# Substitutions in a minibinder against a Bacteroidota PIN domain protein

A phenylalanine is the only aromatic residue in the chosen site on this PIN domain protein from Bacteroidota. The rest of the site is mostly leucines, small residues and acidic side chains. The binder is a helical miniprotein of 67 residues. All structures and effects described here come from a prediction model, and no binding has been measured.

Target sequence: MKLRVYIDTSVVGGYFDEEFEDVTKLFFDRVFKKDFLVYFSEVSEAELSLAPDFVKDLKSKIPIDCYRFLELDDESRELAETYINEKVLGKASLDDAFHIAVATVNRLDVLVSWNFKHIVNYDKIKLFNSINLRLGYPLIEIRSPKEFVRYESND

Starting binder: RRLSEPLRRWIRENRDRVRAYIAAFRRGDPEGQRAARAPPLRVILMRLRDREEQEEFLRDVEEVLRQ

The predicted pose of the binder on its target:
Amino acid sequence: MKLRVYIDTSVVGGYFDEEFEDVTKLFFDRVFKKDFLVYFSEVSEAELSLAPDFVKDLKSKIPIDCYRFLELDDESRELAETYINEKVLGKASLDDAFHIAVATVNRLDVLVSWNFKHIVNYDKIKLFNSINLRLGYPLIEIRSPKEFVRYESND
Amino acid sequence: RRLSEPLRRWIRENRDRVRAYIAAFRRGDPEGQRAARAPPLRVILMRLRDREEQEEFLRDVEEVLRQ
């Protein structure tokens, strides 16, 4: 059973970002080899729809049998709003909250992101998971692409 | 409340989808909204909590369609 990995848009952008591209390319090499299932959401699709063609071209290379799409549903919106209402994230970061909520509601194995400010943040991860547990959701594993490629290499 | 230029361009490039999405949204048809496949519009509408704000946004989108 393949690992179910959610990525936010920052991971796609990291492929073209000089600071992150070496690690991001290692991550995508694993995607191209079909090592795990990669999940995008309607939130990711909205931003990618507005992105330059070269960003969209990367997504088109993902093998169709490893690609999964998740809708932004009302349950995910309500969970994201709980993160905002309890001040884990500010209102301006609602799209980041959507990413975490979609991954959580759909019970994915790990969320991978380069967003250290709002997503891959130790104190915020504790708060997201406190809310998740209280509301009956599983804890969500949150990793940077760097952490993710190291973890999978050691397994 | 101004729409970003990338969004305005996307609306102009996808007029048929945008019209279908707005029609489905106004008639309360979630399946029609899904079938139109307009994630940029749907995500914004999911961020807006107030129906009046949602309609204001849709009127702005319709203004772009007229141009």

Binder helix 4 supplies most of the starting contacts, spanning the target's Glu42, Ala46, Leu72 and Phe98. Helix 1 meets target Ser49 and Leu50, and helix 3 reaches target Glu71. Each design is made from, and compared with, the best one so far, called the parent sequence. Substitutions always refer to the binder.

## 1. R9H+R42E+R49S

Binder Arg42 forms a salt bridge with target Glu42 and a hydrogen bond to the backbone of target Leu72. Arg49, in a loop, pairs with target Glu81, while Arg9 has no stable partner. Predicted binding is greatly reduced, and no reliable complex emerges. R42E would set two carboxylates face to face, a plausible cause, although R49S also removes a salt bridge.

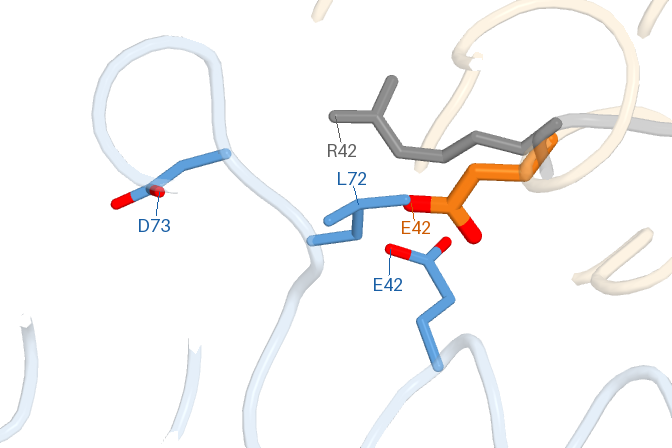
R42E overlaid on the parent pose near target Glu42, Leu72 and Asp73, with the old side chain gray, the new one orange and target residues blue. Here and below, any dashes link polar atoms that lie close in one sampled model; the description keeps to bonds found in a majority of the models.

## 2. P6L+R34Y+L48R

Binder Arg34 makes a salt bridge with target Glu71, while Pro6 and Leu48 only graze target Leu50 and Arg77, respectively. The design is inferior by the score. Binder Leu6 and Leu7 now rest against Leu50, and Arg48 finds no partner. Tyr34 still touches Glu71 but has no charge to offer, a loss that may outweigh the added packing.

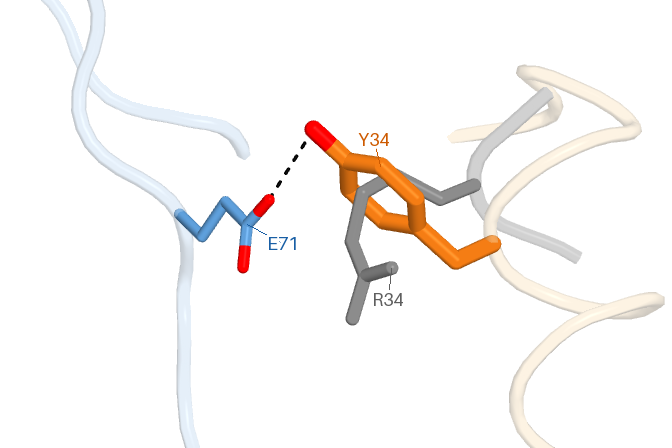
R34Y beside target Glu71.

## 3. P40V

Pro40, at the start of binder helix 4, lies against target Ala46 and Ser49. Valine here is expected to hurt badly, and the model cannot place the binder with confidence. Proline suits the first turn of a helix, and its compact ring probably fits these small target residues better than a branched side chain does.

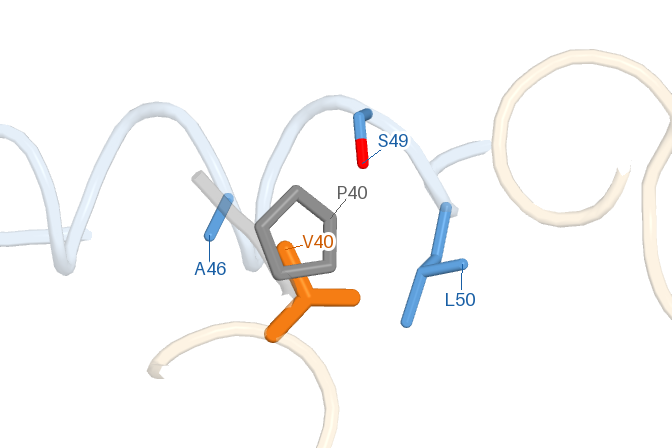
P40V with target Ala46, Ser49 and Leu50.

## 4. P30R

Pro30, in binder helix 3, makes no lasting contact with the target. With arginine there, predicted binding is improved, and the design becomes the parent sequence. Arg30 has no stable partner either, so direct contacts do not explain the gain. Added positive charge near an acidic surface is one possibility.

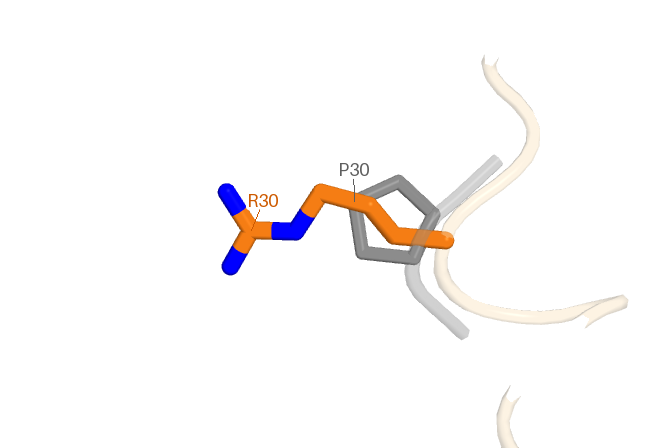
P30R, with no target residue close enough to be drawn.

## 5. R42M+V43L+M46N

All three substitutions lie in binder helix 4. Arg42 holds target Glu42 and the Leu72 backbone, Val43 touches target Ala46 and Phe98, and Met46 lies on target Leu72 and Arg77. By the score this design is far inferior, with no dependable binding mode. The lost salt bridge, crowding by Leu43 and the short, polar Asn46 could each contribute.

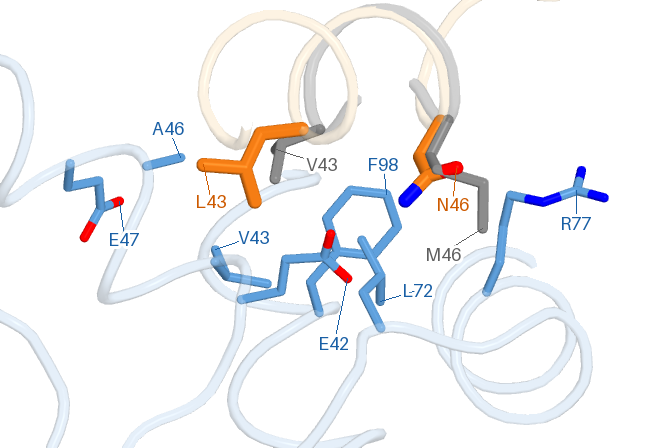
V43L and M46N overlaid on the parent pose, near target Ala46, Leu72, Arg77 and Phe98.

## 6. R34M+V43N+R47I

Binder Arg47 lays its chain along target Leu94 and Phe98 and ends in a salt bridge with Asp95. Arg34 pairs with target Glu71, and Val43 covers target Ala46 and Phe98. Together the substitutions are expected to hurt severely, and the binder's position becomes uncertain. Removing two salt bridges while putting an amide on a nonpolar patch is the likely cost.

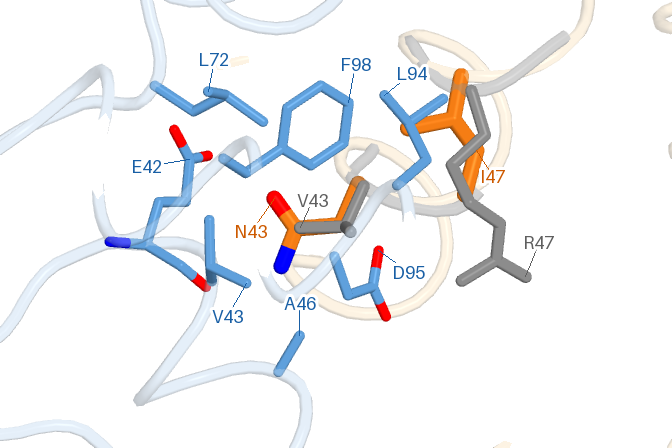
R47I and V43N overlaid on the parent pose, near target Ala46, Leu94, Asp95 and Phe98.

## 7. Y21F+R34K+D50S

Only Arg34 engages the target, through Glu71; binder Tyr21 in helix 2 and Asp50 in a loop have no steady partners. The design is superior by the score, and all three substitutions are carried forward. Lys34 keeps the salt bridge and also packs against Glu71, while Phe21 and Ser50 stay out of contact. Binder Arg30 now pairs with target Asp74, and binder Val43 reaches target Glu42. These additions may account for the gain, which cannot be assigned to one substitution.

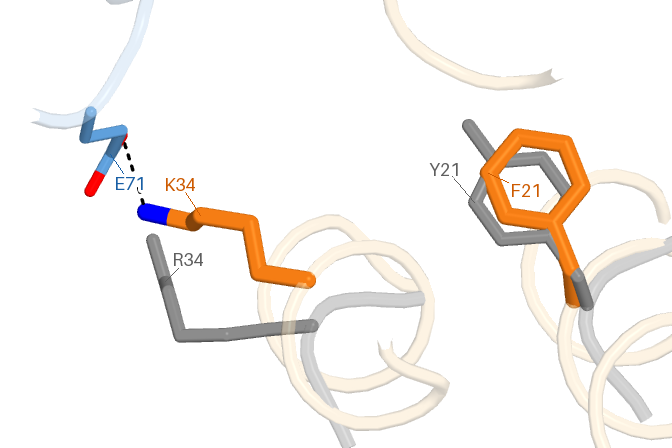
R34K and Y21F, with target Glu71.

## 8. P39N+M46Y+R47E

Binder Pro39 sits on target Glu42, Glu45 and Ala46, and Met46 on target Leu72 and Arg77. Arg47 spans target Leu94, Phe98 and Asp95. Predicted binding is sharply reduced, leaving no credible pose. Glu47 would probably repel Asp95, and a rigid tyrosine may not fit where methionine bends into place.

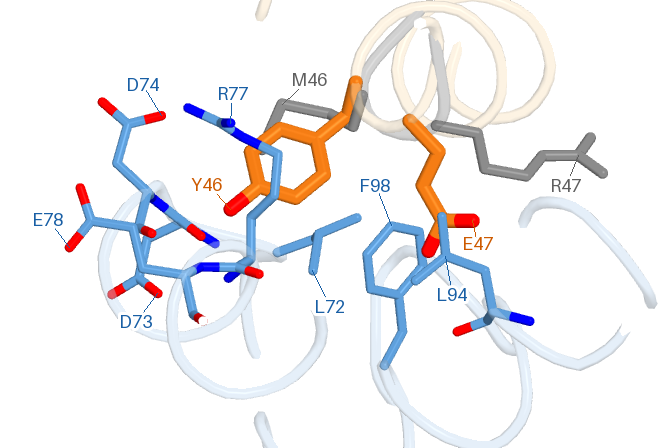
R47E and M46Y overlaid on the parent pose, near target Leu72, Arg77, Leu94 and Phe98.

## 9. L7H+V18A+Q33M

Leu7, in binder helix 1, touches target Leu50, whereas Val18 in helix 2 and Gln33 in helix 3 make no regular contact. The combination is expected to help, and it becomes the parent sequence. His7 maintains the contact with Leu50, and binder Pro6 now joins it. Ala18 and Met33 gain no partners, so closer seating of helix 1 is a possible but unisolated cause.

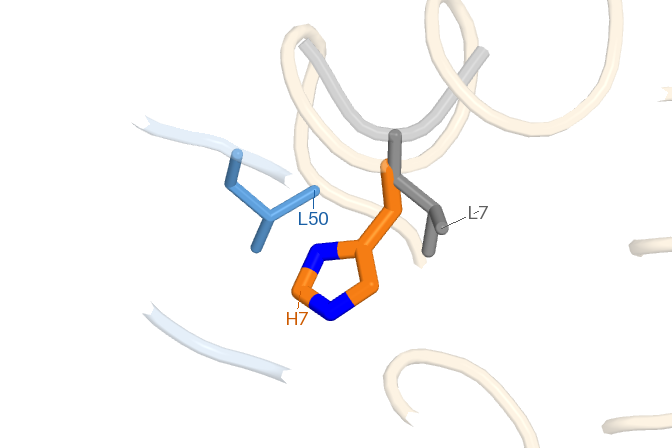
L7H beside target Leu50.

## 10. P39T+R47F+R49M

Binder Pro39 contacts target Glu42, Glu45 and Ala46, and Arg47 contacts target Leu94, Phe98 and Asp95. In this parent sequence, Arg49 lies near the like-charged target Lys91. The score ranks the design as far inferior.

Thr39 keeps the proline's partners, and Met49 has none. Phe47 shifts to target Leu72, Arg77 and Phe98, giving up Asp95. Binder Leu48 moves onto Leu94 and Phe98, and Arg9 bonds to the target Leu50 backbone. However, the Arg30 bridge to target Asp74 is lost, along with the packing of Lys34 on target Glu71 and Pro40 on target Ala46. The new contacts apparently do not make up for these losses.

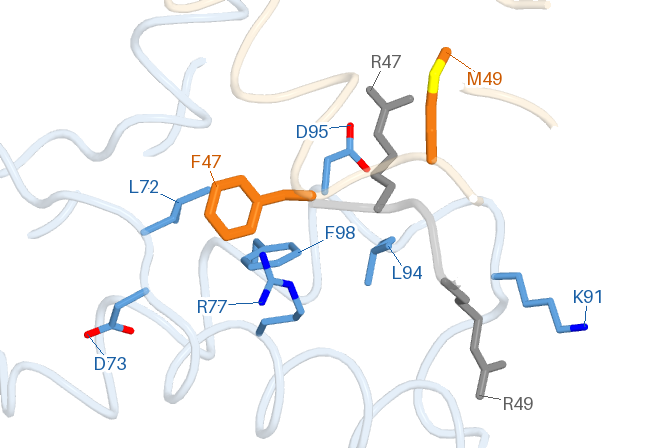
R47F and R49M with target Leu72, Arg77, Lys91, Leu94, Asp95 and Phe98.

## 11. R30W+R42L+R49Y

Binder Arg30 pairs with target Asp74, Arg42 holds target Glu42 and the Leu72 backbone, and Arg49 sits near target Lys91. Predicted binding is much reduced, and the model settles on no convincing arrangement. Any relief of repulsion at Lys91 is probably small next to the loss of two salt bridges and a hydrogen bond.

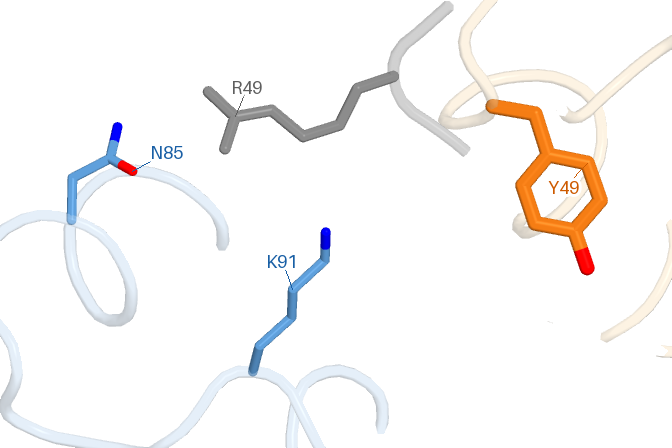
R49Y overlaid on the parent pose, near target Asn85 and Lys91.

## 12. R30K

This substitution exchanges the binder arginine paired with target Asp74 for the other long, basic residue. Predicted binding is essentially unchanged, and the parent sequence keeps Arg30. Lys30 forms the same salt bridge, and binder Met46 adds a contact with target Asp73. The charge appears to matter more here than the group that carries it.

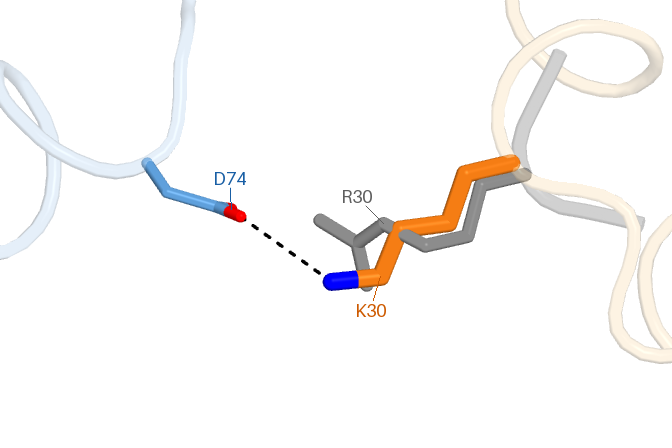
R30K beside target Asp74.

## 13. P6V+R47K+L48P

Binder Pro6 rests on target Leu50, Arg47 on target Leu94, Phe98 and Asp95, and Leu48 just brushes target Arg77. The set is expected to hurt greatly, and it yields no trustworthy complex. Lysine preserves the charge but may lack arginine's reach and flat packing surface. Pro48 could equally distort the end of helix 4, so lysine is not shown to be the cause.

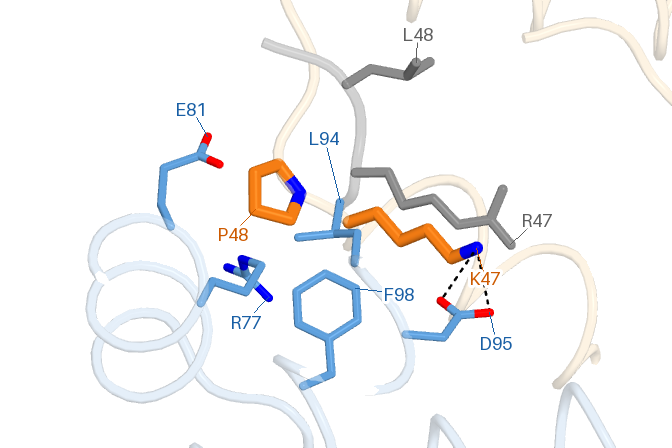
R47K and L48P with target Arg77, Glu81, Leu94, Asp95 and Phe98.

## 14. P6A+K34I+R47Q

Binder Lys34 and Arg47 form salt bridges with target Glu71 and Asp95, respectively, and Pro6 touches target Leu50. The result is far inferior by the score. Packing survives at all three positions, including that of Gln47 on target Leu94 and Phe98, and Gln47 hydrogen bonds to Asp95. Both salt bridges are gone, however, which suggests that shape and neutral hydrogen bonding cannot replace charge here.

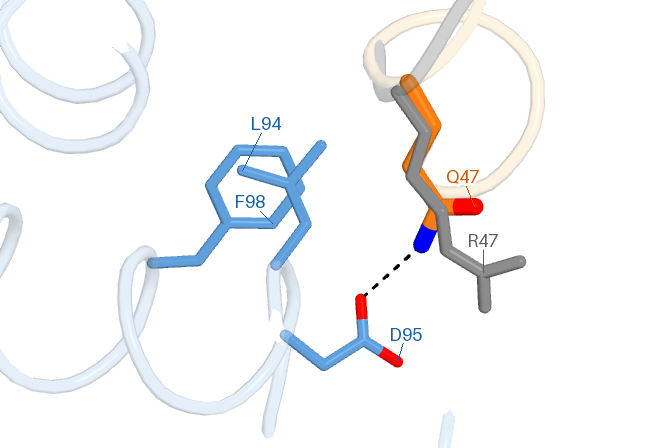
R47Q with target Leu94, Asp95 and Phe98.

## 15. H7L+W10H+P40I

Binder His7, Trp10 and Pro40 all surround target Leu50. Trp10 also covers target Ser49, and Pro40 meets both Ser49 and Ala46. Predicted binding is reduced. Leu7 hardly reaches Leu50, His10 retains only Leu50, and Ile40 retains only Ala46. Binder Pro6 also leaves Leu50, and Pro39 leaves target Glu42. This general loosening is the probable cause. A pose persists with Ile40, so branching alone does not explain its disappearance with Val40.

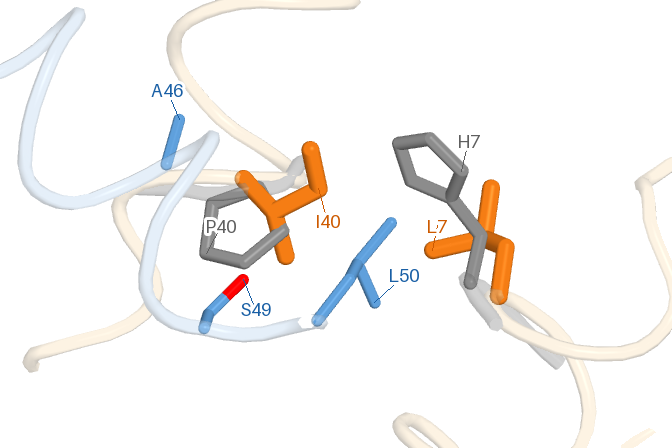
P40I and H7L with target Ala46, Ser49 and Leu50.

## 16. P6Q+K34S+R49W

Binder Pro6 lies on target Leu50, Lys34 pairs with target Glu71, and Arg49 is close to target Lys91. These substitutions are expected to hurt substantially. Gln6 stays on Leu50 and bonds to its backbone, while Trp49 touches target Leu94 and Glu81 and hydrogen bonds to the latter. Ser34 offers Glu71 only a hydrogen bond. The lost salt bridge is a reasonable suspect, though the contacts do not readily explain so large a decline.

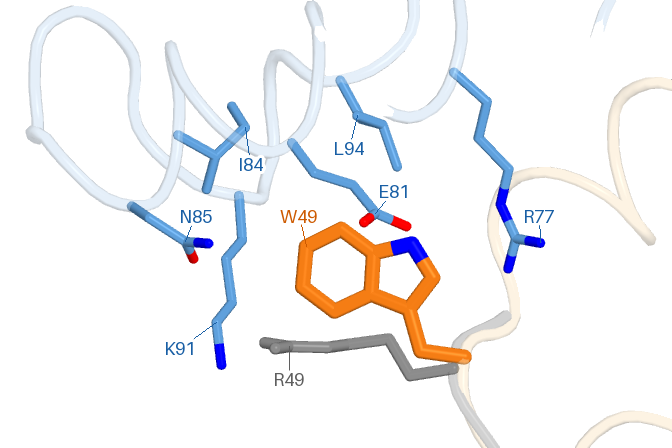
R49W with target Arg77, Glu81, Asn85, Lys91 and Leu94.

## The best design and what the target favors

Design 9 is the best overall. It carries L7H+V18A+Y21F+P30R+Q33M+R34K+D50S, is far superior to the start by the score, and has a confidently modelled interface.

Final binder: RRLSEPHRRWIRENRDRARAFIAAFRRGDREGMKAARAPPLRVILMRLRSREEQEEFLRDVEEVLRQ

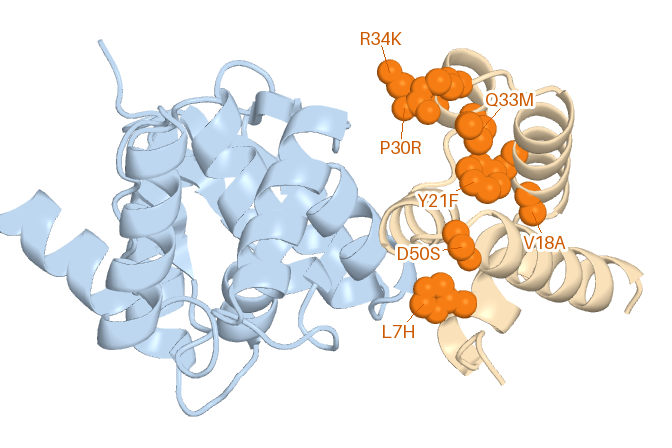
The final complex, with the target pale blue, the binder pale orange and side chains that differ from the start as orange spheres.

The predictions favor long, basic binder side chains facing the target's acidic residues. Arginine and lysine serve about equally at position 30, opposite Asp74, and either can pair with Glu71 from position 34. Arg42 links target Glu42 to the Leu72 backbone, and Arg47 covers Leu94 and Phe98 while reaching Asp95. Every design that removes one of these charges is predicted to fare worse, although each also carries other substitutions.

Between the charges, the predictions favor close packing. Binder Pro39 and Pro40 sit around target Ala46, with Pro40 the one shown to matter by a single substitution. Binder Val43 and Met46 flank target Phe98, and Pro6, His7 and Trp10 enclose target Leu50. The changes to avoid are acidic or neutral replacements for the salt-bridging residues, branched side chains at position 40, and extra nonpolar contact gained at the expense of a charge pair. All the retained substitutions lie outside helix 4.